# A nanobody against Moheibacter thioredoxin

An exposed tryptophan ringed by polar loops poses a mixed chemical problem. A binder has to cover the greasy ring while replacing the hydrogen bonds that nearby amides and charges make with water. The site here, on the small redox protein thioredoxin from Moheibacter, is of this kind, and the binder is a nanobody (VHH). Every structure and binding effect described is computed, and none has been measured.

Target sequence: MFVEIAEDNLQEVLNQNPKVLVQFGATWCGNCRLLKPKVKRLAEAYPEIQFIYVDAEKFPESRKLAEVNNLPTFAIFKDGKFVNQVVTSKEEHLKEITNEIAGL

Starting nanobody: EVKLVESGGGLVQPGGSLRLSCAASGSNVKLLAMGWYRQTPGKQRDLVADIGESGLTNYGDSVKGRFTISRDNTKNTVYLQMNSLKPEDTAVYYCYGIDYDDNLYWGQGTQVTVSS

In silico complex, binder last:
Amino acid sequence: MFVEIAEDNLQEVLNQNPKVLVQFGATWCGNCRLLKPKVKRLAEAYPEIQFIYVDAEKFPESRKLAEVNNLPTFAIFKDGKFVNQVVTSKEEHLKEITNEIAGL
Amino acid sequence: EVKLVESGGGLVQPGGSLRLSCAASGSNVKLLAMGWYRQTPGKQRDLVADIGESGLTNYGDSVKGRFTISRDNTKNTVYLQMNSLKPEDTAVYYCYGIDYDDNLYWGQGTQVTVSS
Repeated sequence: MFVEIAEDNLQEVLNQNPKVLVQFGATWCGNCRLLKPKVKRLAEAYPEIQFIYVDAEKFPESRKLAEVNNLPTFAIFKDGKFVNQVVTSKEEHLKEITNEIAGL
Repeated sequence: EVKLVESGGGLVQPGGSLRLSCAASGSNVKLLAMGWYRQTPGKQRDLVADIGESGLTNYGDSVKGRFTISRDNTKNTVYLQMNSLKPEDTAVYYCYGIDYDDNLYWGQGTQVTVSS
């Protein structure tokens, strides 16, 4: 399932879902906009993973749950704990980190 | 009204470096994001890099690792450090900015030419 958070509450989402993949982005970030539909399609293929979009400009407390400096950043979490992240504009790299959390 | 003024363009040899600057002028200017696009004749403008007020950055694939964008919010100025320049980087570089009302502002462009 793909959800864009409307409140700065990512930690609560991580606590409620065993596997989470987060896309950190911003409204001004073109690469973030281009990858967002691809993340939505992955959410359909991986129903066991909760996919979350976080605007890292709007939600600073949620941003702190990963190391977010360059966009887009994709971070994966298992049982509320950070596992790994990647900064990429390429769907191939997004698929790789998705496979990583799917295999945990 | 916000006006953007670029500087630092010019002619440089392959492998060389340039630093572009873009200052936003106007009283009480506050920009959500600033950055750079570039354009070669007959092509669309391509993203080079942009940076948000909080320091978040986004880079075009062809410049990642070679270019560094930075921002001084107190001067409303964005900088682009361009290293390891290639002939393919030859273009007009346009500064742009986005304010909190989603208005876009463009500079007039500065030519960068990478040639021996």

Numbering runs sequentially along each chain and follows no antibody scheme. Each round mutates the parent sequence, meaning the best design so far, and is judged against it. All mutations are in the binder.

At the start, binder Leu32 and Ala33 (CDR1), Asp50 and Leu56 (CDR2), and Ile98 (CDR3) surround target Trp28. The binder's CDR2 also hydrogen-bonds to the target through Ser54, Thr57, Asn58 and Tyr59, as does its framework residue Asp61.

## CDR1 and CDR2 around the target's tryptophan

Round 1. What happens when Leu32Tyr in CDR1 is combined with Gly52Ser in CDR2?

Result: Predicted affinity falls sharply. In the parent, Leu32 rests against target Trp28, while Gly52 only grazes target Trp28 and Glu57. The mutant has no reliable modelled pose. Both mutations add bulk near the tryptophan, so crowding is plausible, but their effects cannot be separated.

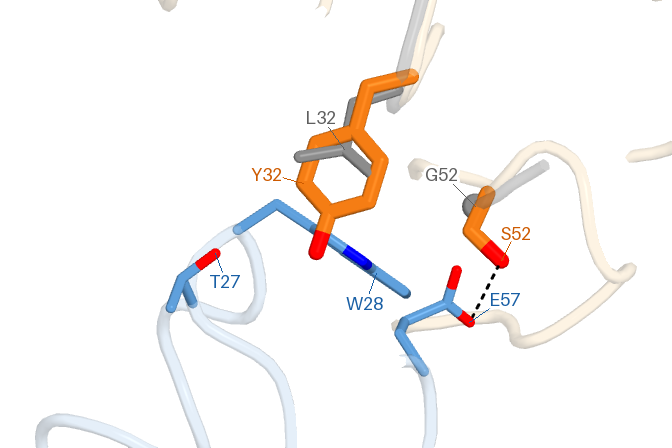
Leu32Tyr and Gly52Ser near target Thr27, Trp28 and Glu57, with old side chains gray, new ones orange and target residues blue. The close-ups each come from a single predicted structure, whose polar contacts are dashed; the description keeps to bonds found in a majority of the models.

Round 2. How does Leu56Ala, in CDR2, compare with the parent?

Result: It underperforms badly in silico. Leu56 nestles among target Trp28, Ala56, Glu57, Arg63, Val68, Asn69 and Leu71, and with alanine the complex cannot be placed with confidence. A methyl group probably leaves this partly hydrophobic pocket unfilled.

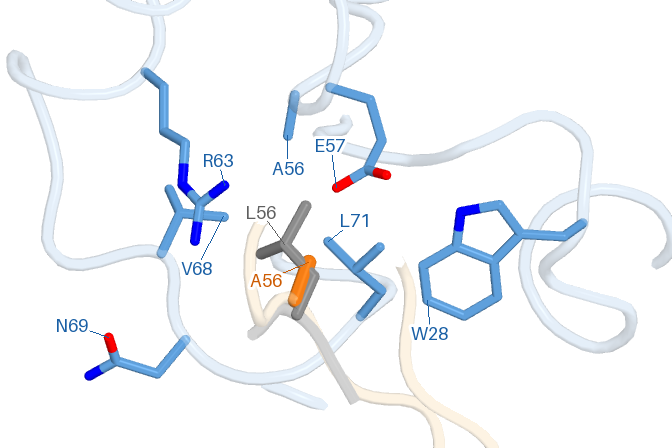
Leu56Ala with target Trp28, Ala56, Glu57, Arg63, Val68, Asn69 and Leu71.

Round 3. What does Asn58Phe do in CDR2?

Result: Predicted affinity falls. Asn58 lies against target Cys29 and Asn31 and hydrogen-bonds to the latter. No dependable pose emerges for phenylalanine, whose ring cannot make that bond and may be too large for this polar spot.

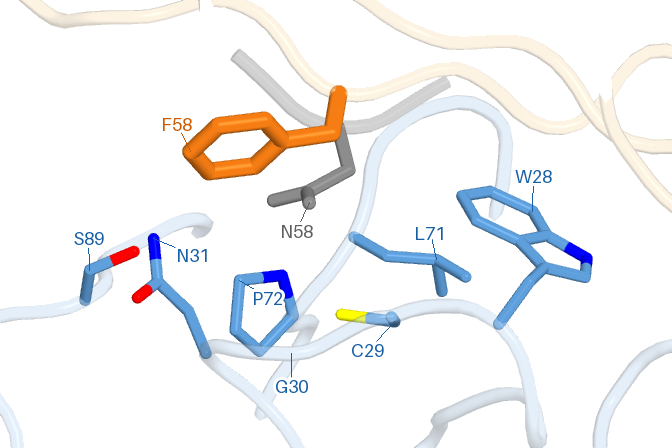
Asn58Phe beside target Trp28, Cys29, Gly30 and Asn31.

Round 4. How do Leu32Trp and Ala33Tyr fare together in CDR1?

Result: The pair underperforms by a wide margin in silico. Both original side chains contact target Trp28, and the mutant's pose is too uncertain to interpret. Aromatic rings can stack on a tryptophan, but these neighbours may lack the room.

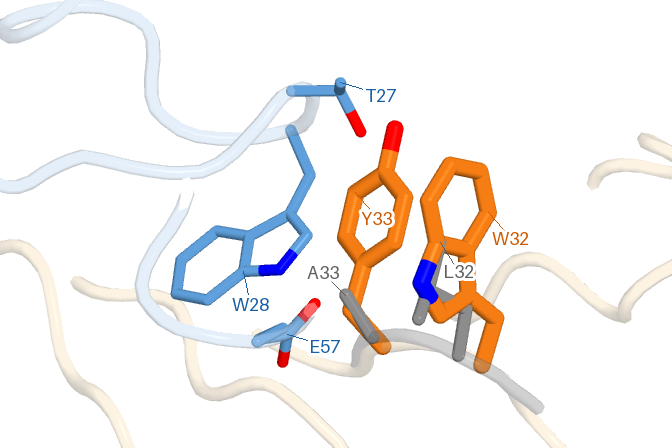
Leu32Trp and Ala33Tyr near target Thr27, Trp28 and Glu57.

Round 5. What follows from Tyr59Arg in CDR2?

Result: Predicted affinity falls. Tyr59 hydrogen-bonds through its backbone to target Asn31, whereas arginine merely brushes target Asn31 and Asn70. Arginine has the same backbone groups, so the tyrosine side chain may help hold the main chain in position.

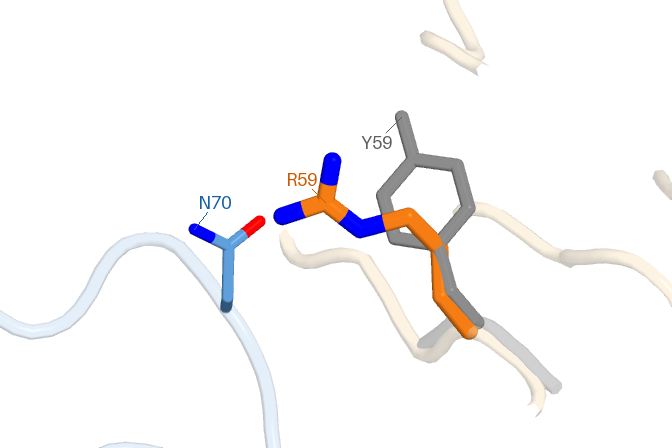
Tyr59Arg near target Asn70.

Round 6. What does Leu32Trp do on its own?

Result: It underperforms in silico, though less severely than in round 4, which suggests that Ala33Tyr adds to the loss there. The new ring keeps leucine's contact with target Trp28 and also reaches target Thr27. The contacts alone do not explain the decline.

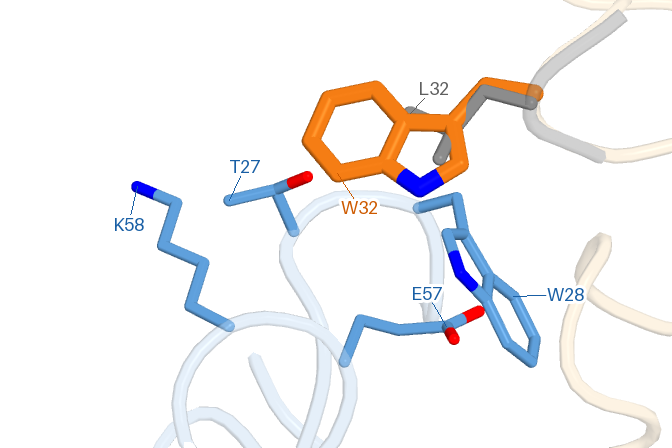
Leu32Trp with target Thr27, Trp28, Glu57 and Lys58.

## Side-chain shape and charge in CDR1 and CDR2

Round 7. How does the isomeric swap Leu56Ile turn out?

Result: Predicted affinity falls. Isoleucine retains target Ala56, Arg63 and Leu71 and adds Asn70, but gives up Trp28, Glu57, Val68 and Asn69. Binder Asn58 also loses its packing against target Cys29. Together with round 2, this suggests that the pocket needs leucine's shape as well as its volume, since isoleucine branches closer to the backbone.

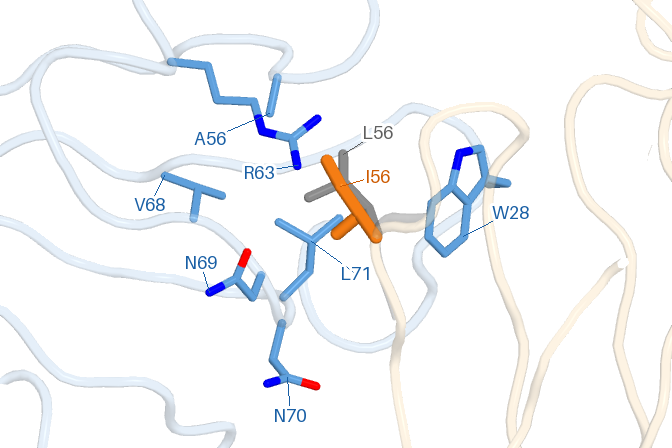
Leu56Ile among target Trp28, Ala56, Arg63, Val68, Asn69, Asn70 and Leu71.

Round 8. What is the effect of Leu32Ile with Ala33Gly?

Result: This combination underperforms in silico. Isoleucine still lies against target Trp28, but glycine hardly reaches the ring that alanine touched. Losing the methyl group could leave a gap and loosen CDR1, although the isoleucine may also contribute.

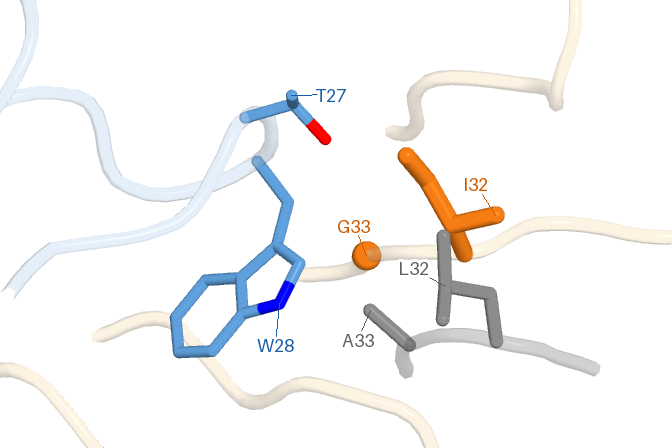
Leu32Ile and Ala33Gly beside target Thr27 and Trp28.

Round 9. What happens when Asn58Asp puts a negative charge in CDR2?

Result: Predicted affinity rises, and this design becomes the parent sequence. Aspartate keeps asparagine's packing against target Cys29 and Asn31 and its hydrogen bond to Asn31. It also gains hydrogen bonds to the backbone of target Gly30 and Asn31. These residues begin a helix, where free backbone NH groups suit a carboxylate. Such helix capping probably explains the gain, and would be impossible for the phenylalanine of round 3.

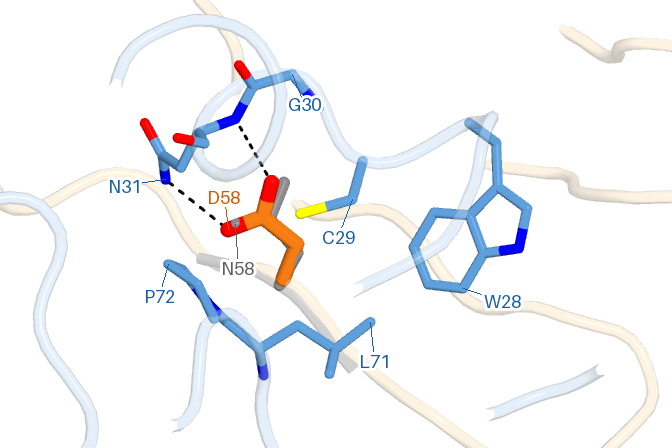
Asn58Asp beside target Trp28, Cys29, Gly30 and Asn31.

Round 10. How do Leu32Ile and Ala33Gly fare with Asp58 in place?

Result: Once again the pair underperforms in silico. Isoleucine keeps the contact with target Trp28, while glycine nearly loses it. New hydrogen bonds run from binder Asp50 to the backbone of target Gly30, and from binder Tyr96 to that of target Trp28, but they apparently do not compensate.

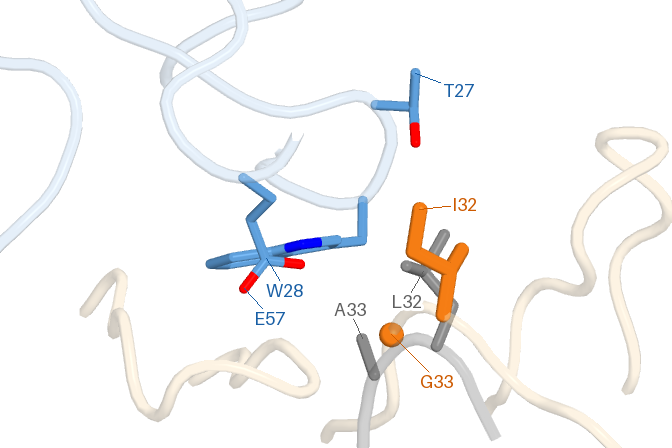
Leu32Ile and Ala33Gly near target Thr27, Trp28 and Glu57.

## CDR3 and the backbone pairing of CDR2

Round 11. What do Ile98Met and Leu104Glu do together in CDR3?

Result: The double mutant outperforms the parent in silico, and both mutations are carried forward. In the Asp58 parent, Ile98 only skims target Trp28, whereas methionine settles against it. A longer, flexible side chain with a polarizable sulfur suits an aromatic face. Neither leucine nor glutamate at binder position 104 makes a lasting target contact. Methionine is thus the more visible explanation, but neither mutation is tested alone.

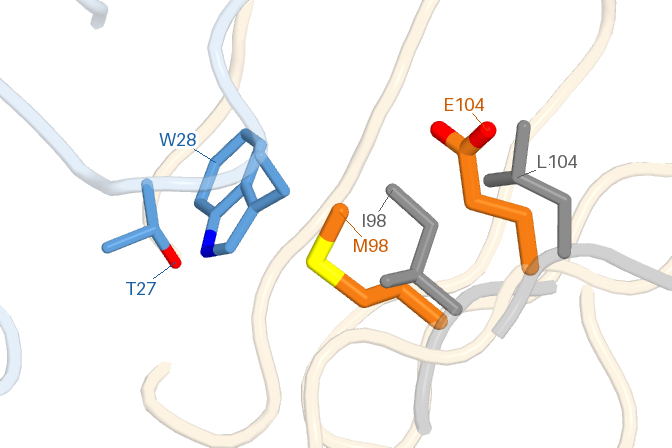
Ile98Met and Leu104Glu, with target Thr27 and Trp28.

Round 12. What comes of Thr57Ser in CDR2?

Result: Predicted affinity falls. Serine preserves the backbone-to-backbone hydrogen bonds with target Asn69 and Leu71, but loses threonine's hydrogen bond to target Asn70. It also lacks threonine's methyl group, so either the missing bond or the smaller side chain could be responsible.

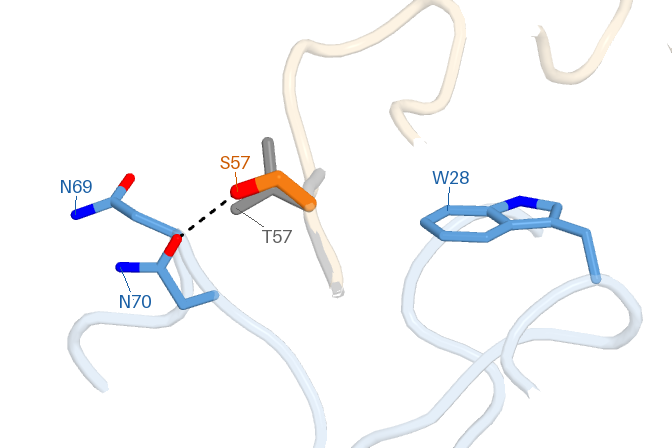
Thr57Ser near target Trp28, Asn69 and Asn70.

Round 13. And what comes of Thr57Ile?

Result: Predicted affinity rises, making this the new parent sequence. Isoleucine also loses the hydrogen bond to target Asn70 while keeping the backbone pairing with target Asn69 and Leu71, so that bond is evidently dispensable. The contacts do not explain the gain. One possibility is that a larger, more hydrophobic side chain steadies or shields the paired backbones, which would also fit serine's result.

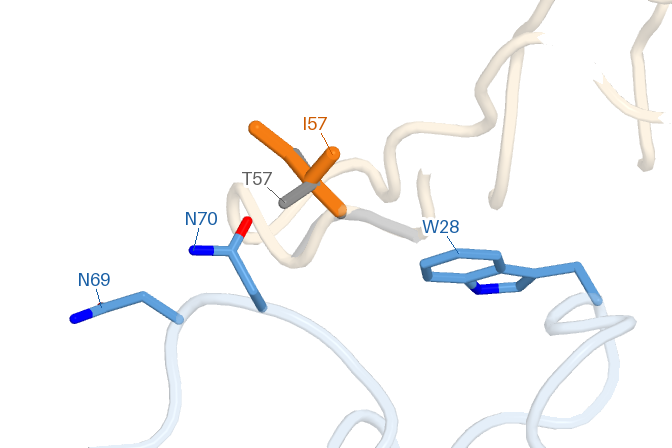
Thr57Ile near target Trp28, Asn69 and Asn70.

Round 14. How does Ser54Pro affect the design?

Result: It underperforms in silico. Ser54 in CDR2 hydrogen-bonds to target Glu57 and Arg63. Proline makes no persistent contact, and the nanobody adopts a different pose. Lacking both a hydroxyl and a backbone NH, proline probably removes a polar anchor, and its ring may also reshape the loop.

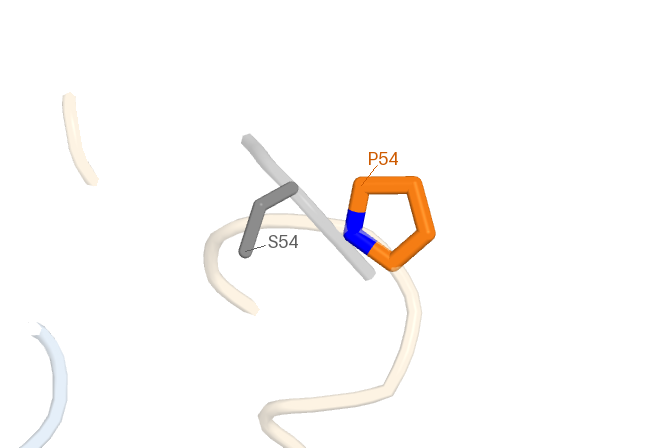
Ser54Pro, with the old binder laid onto the new pose and no target residue close enough to draw.

## The CDR1 rim and the CDR2 strand

Round 15. What does Ala33Leu do in CDR1?

Result: Predicted affinity falls. Leucine contacts target Trp28 as alanine does, and binder Ser54 gains a backbone hydrogen bond to target Arg63. However, binder Met98 loses its packing on Trp28, and binder Leu32 loses the contact it has in this parent with target Glu57. The larger side chain seems to displace its neighbours.

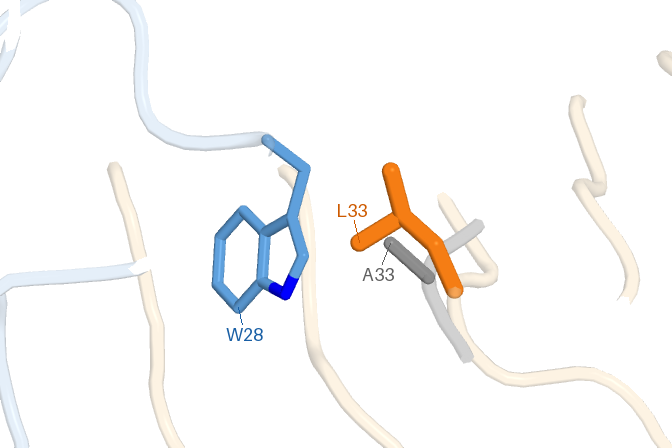
Ala33Leu against target Trp28.

Round 16. How does Ile57Leu compare with the parent?

Result: Predicted affinity is essentially unchanged, and the parent keeps Ile57. Leucine maintains the backbone bonds to target Asn69 and Leu71 and adds packing against target Asn70, without a clear benefit. Hydrophobic bulk seems to matter more than branching here, unlike at binder position 56.

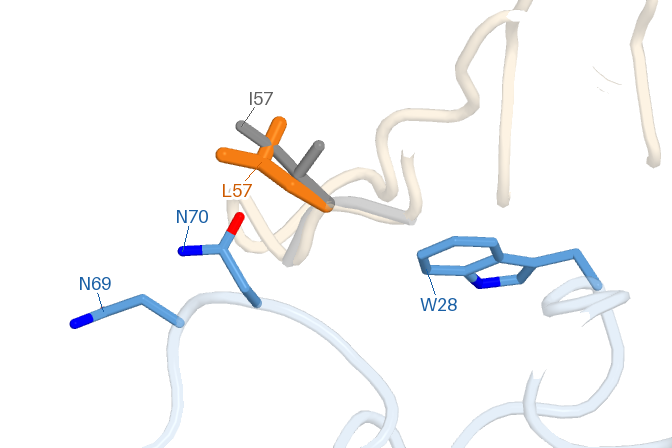
Ile57Leu near target Trp28, Asn69 and Asn70.

Round 17. What happens with Gly55Val and Tyr59Ser, both in CDR2?

Result: Predicted affinity falls steeply. The pose changes: valine loses glycine's faint contact with target Asn69, and the backbone at binder position 59 bonds to target Lys90 instead of Asn31. Valine may resist a turn that glycine allows, and serine may fail to brace the backbone, as proposed for arginine in round 5. Neither can be singled out.

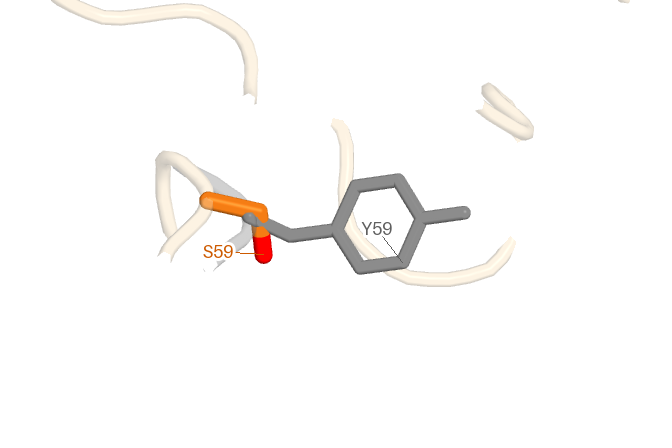
Tyr59Ser, with the old binder laid onto the new pose and no target residue close enough to draw.

Round 18. What is the effect of Ala33Phe?

Result: The mutant underperforms in silico. Phenylalanine lies against target Trp28, but as in round 15, binder Met98 loses that ring and binder Leu32 loses target Glu57. The shared pattern suggests that size, whether aliphatic or aromatic, is the difficulty.

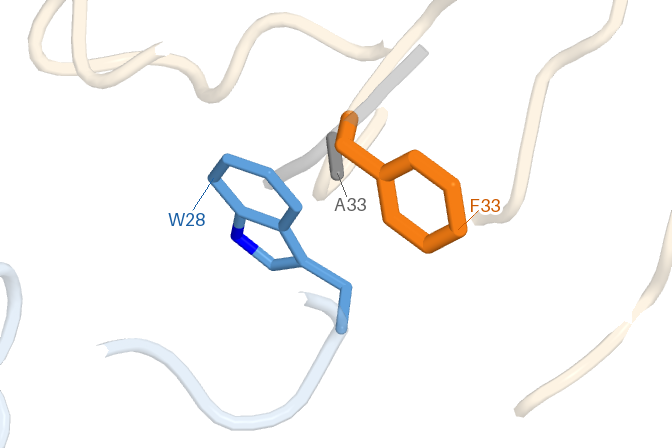
Ala33Phe against target Trp28.

## What this target wants from a binder

The best design is the one from round 13, carrying Thr57Ile, Asn58Asp, Ile98Met and Leu104Glu. It far outperforms the starting nanobody in silico, and its interface is modelled with confidence.

Final nanobody: EVKLVESGGGLVQPGGSLRLSCAASGSNVKLLAMGWYRQTPGKQRDLVADIGESGLIDYGDSVKGRFTISRDNTKNTVYLQMNSLKPEDTAVYYCYGMDYDDNEYWGQGTQVTVSS

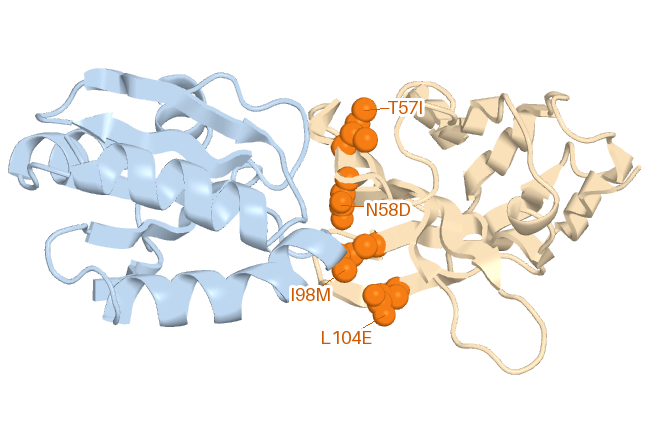
The final complex, with the target pale blue, the binder pale orange and the side chains that differ from the start as orange spheres.

The predictions favor a close-fitting collar around target Trp28, formed by binder Leu32, a small Ala33, Asp50, Leu56 and a flexible Met98, the last tested only alongside Glu104. Leu56 also fills the pocket beside target Val68 and Leu71, where neither alanine nor isoleucine replaces it well.

Along the rest of the binder's CDR2, they favor a hydrogen-bonding serine at 54 facing target Glu57 and Arg63, and isoleucine or leucine at 57, whose backbone pairs with target Asn69 and Leu71. Position 58 prefers aspartate, capping the helix at target Gly30 and Asn31, and 59 prefers tyrosine to the alternatives tried. Binder Asp61, never varied, adds a hydrogen bond to target Ser89 and a salt bridge to target Lys90.

The predictions disfavor extra bulk at binder positions 32 and 33, proline at 54, serine at 57 and phenylalanine at 58. Glycine at 33 and valine at 55 are suspect, though each appears only with another mutation. Overall, they favor side chains that match the local shape and polarity while leaving their neighbours' contacts intact.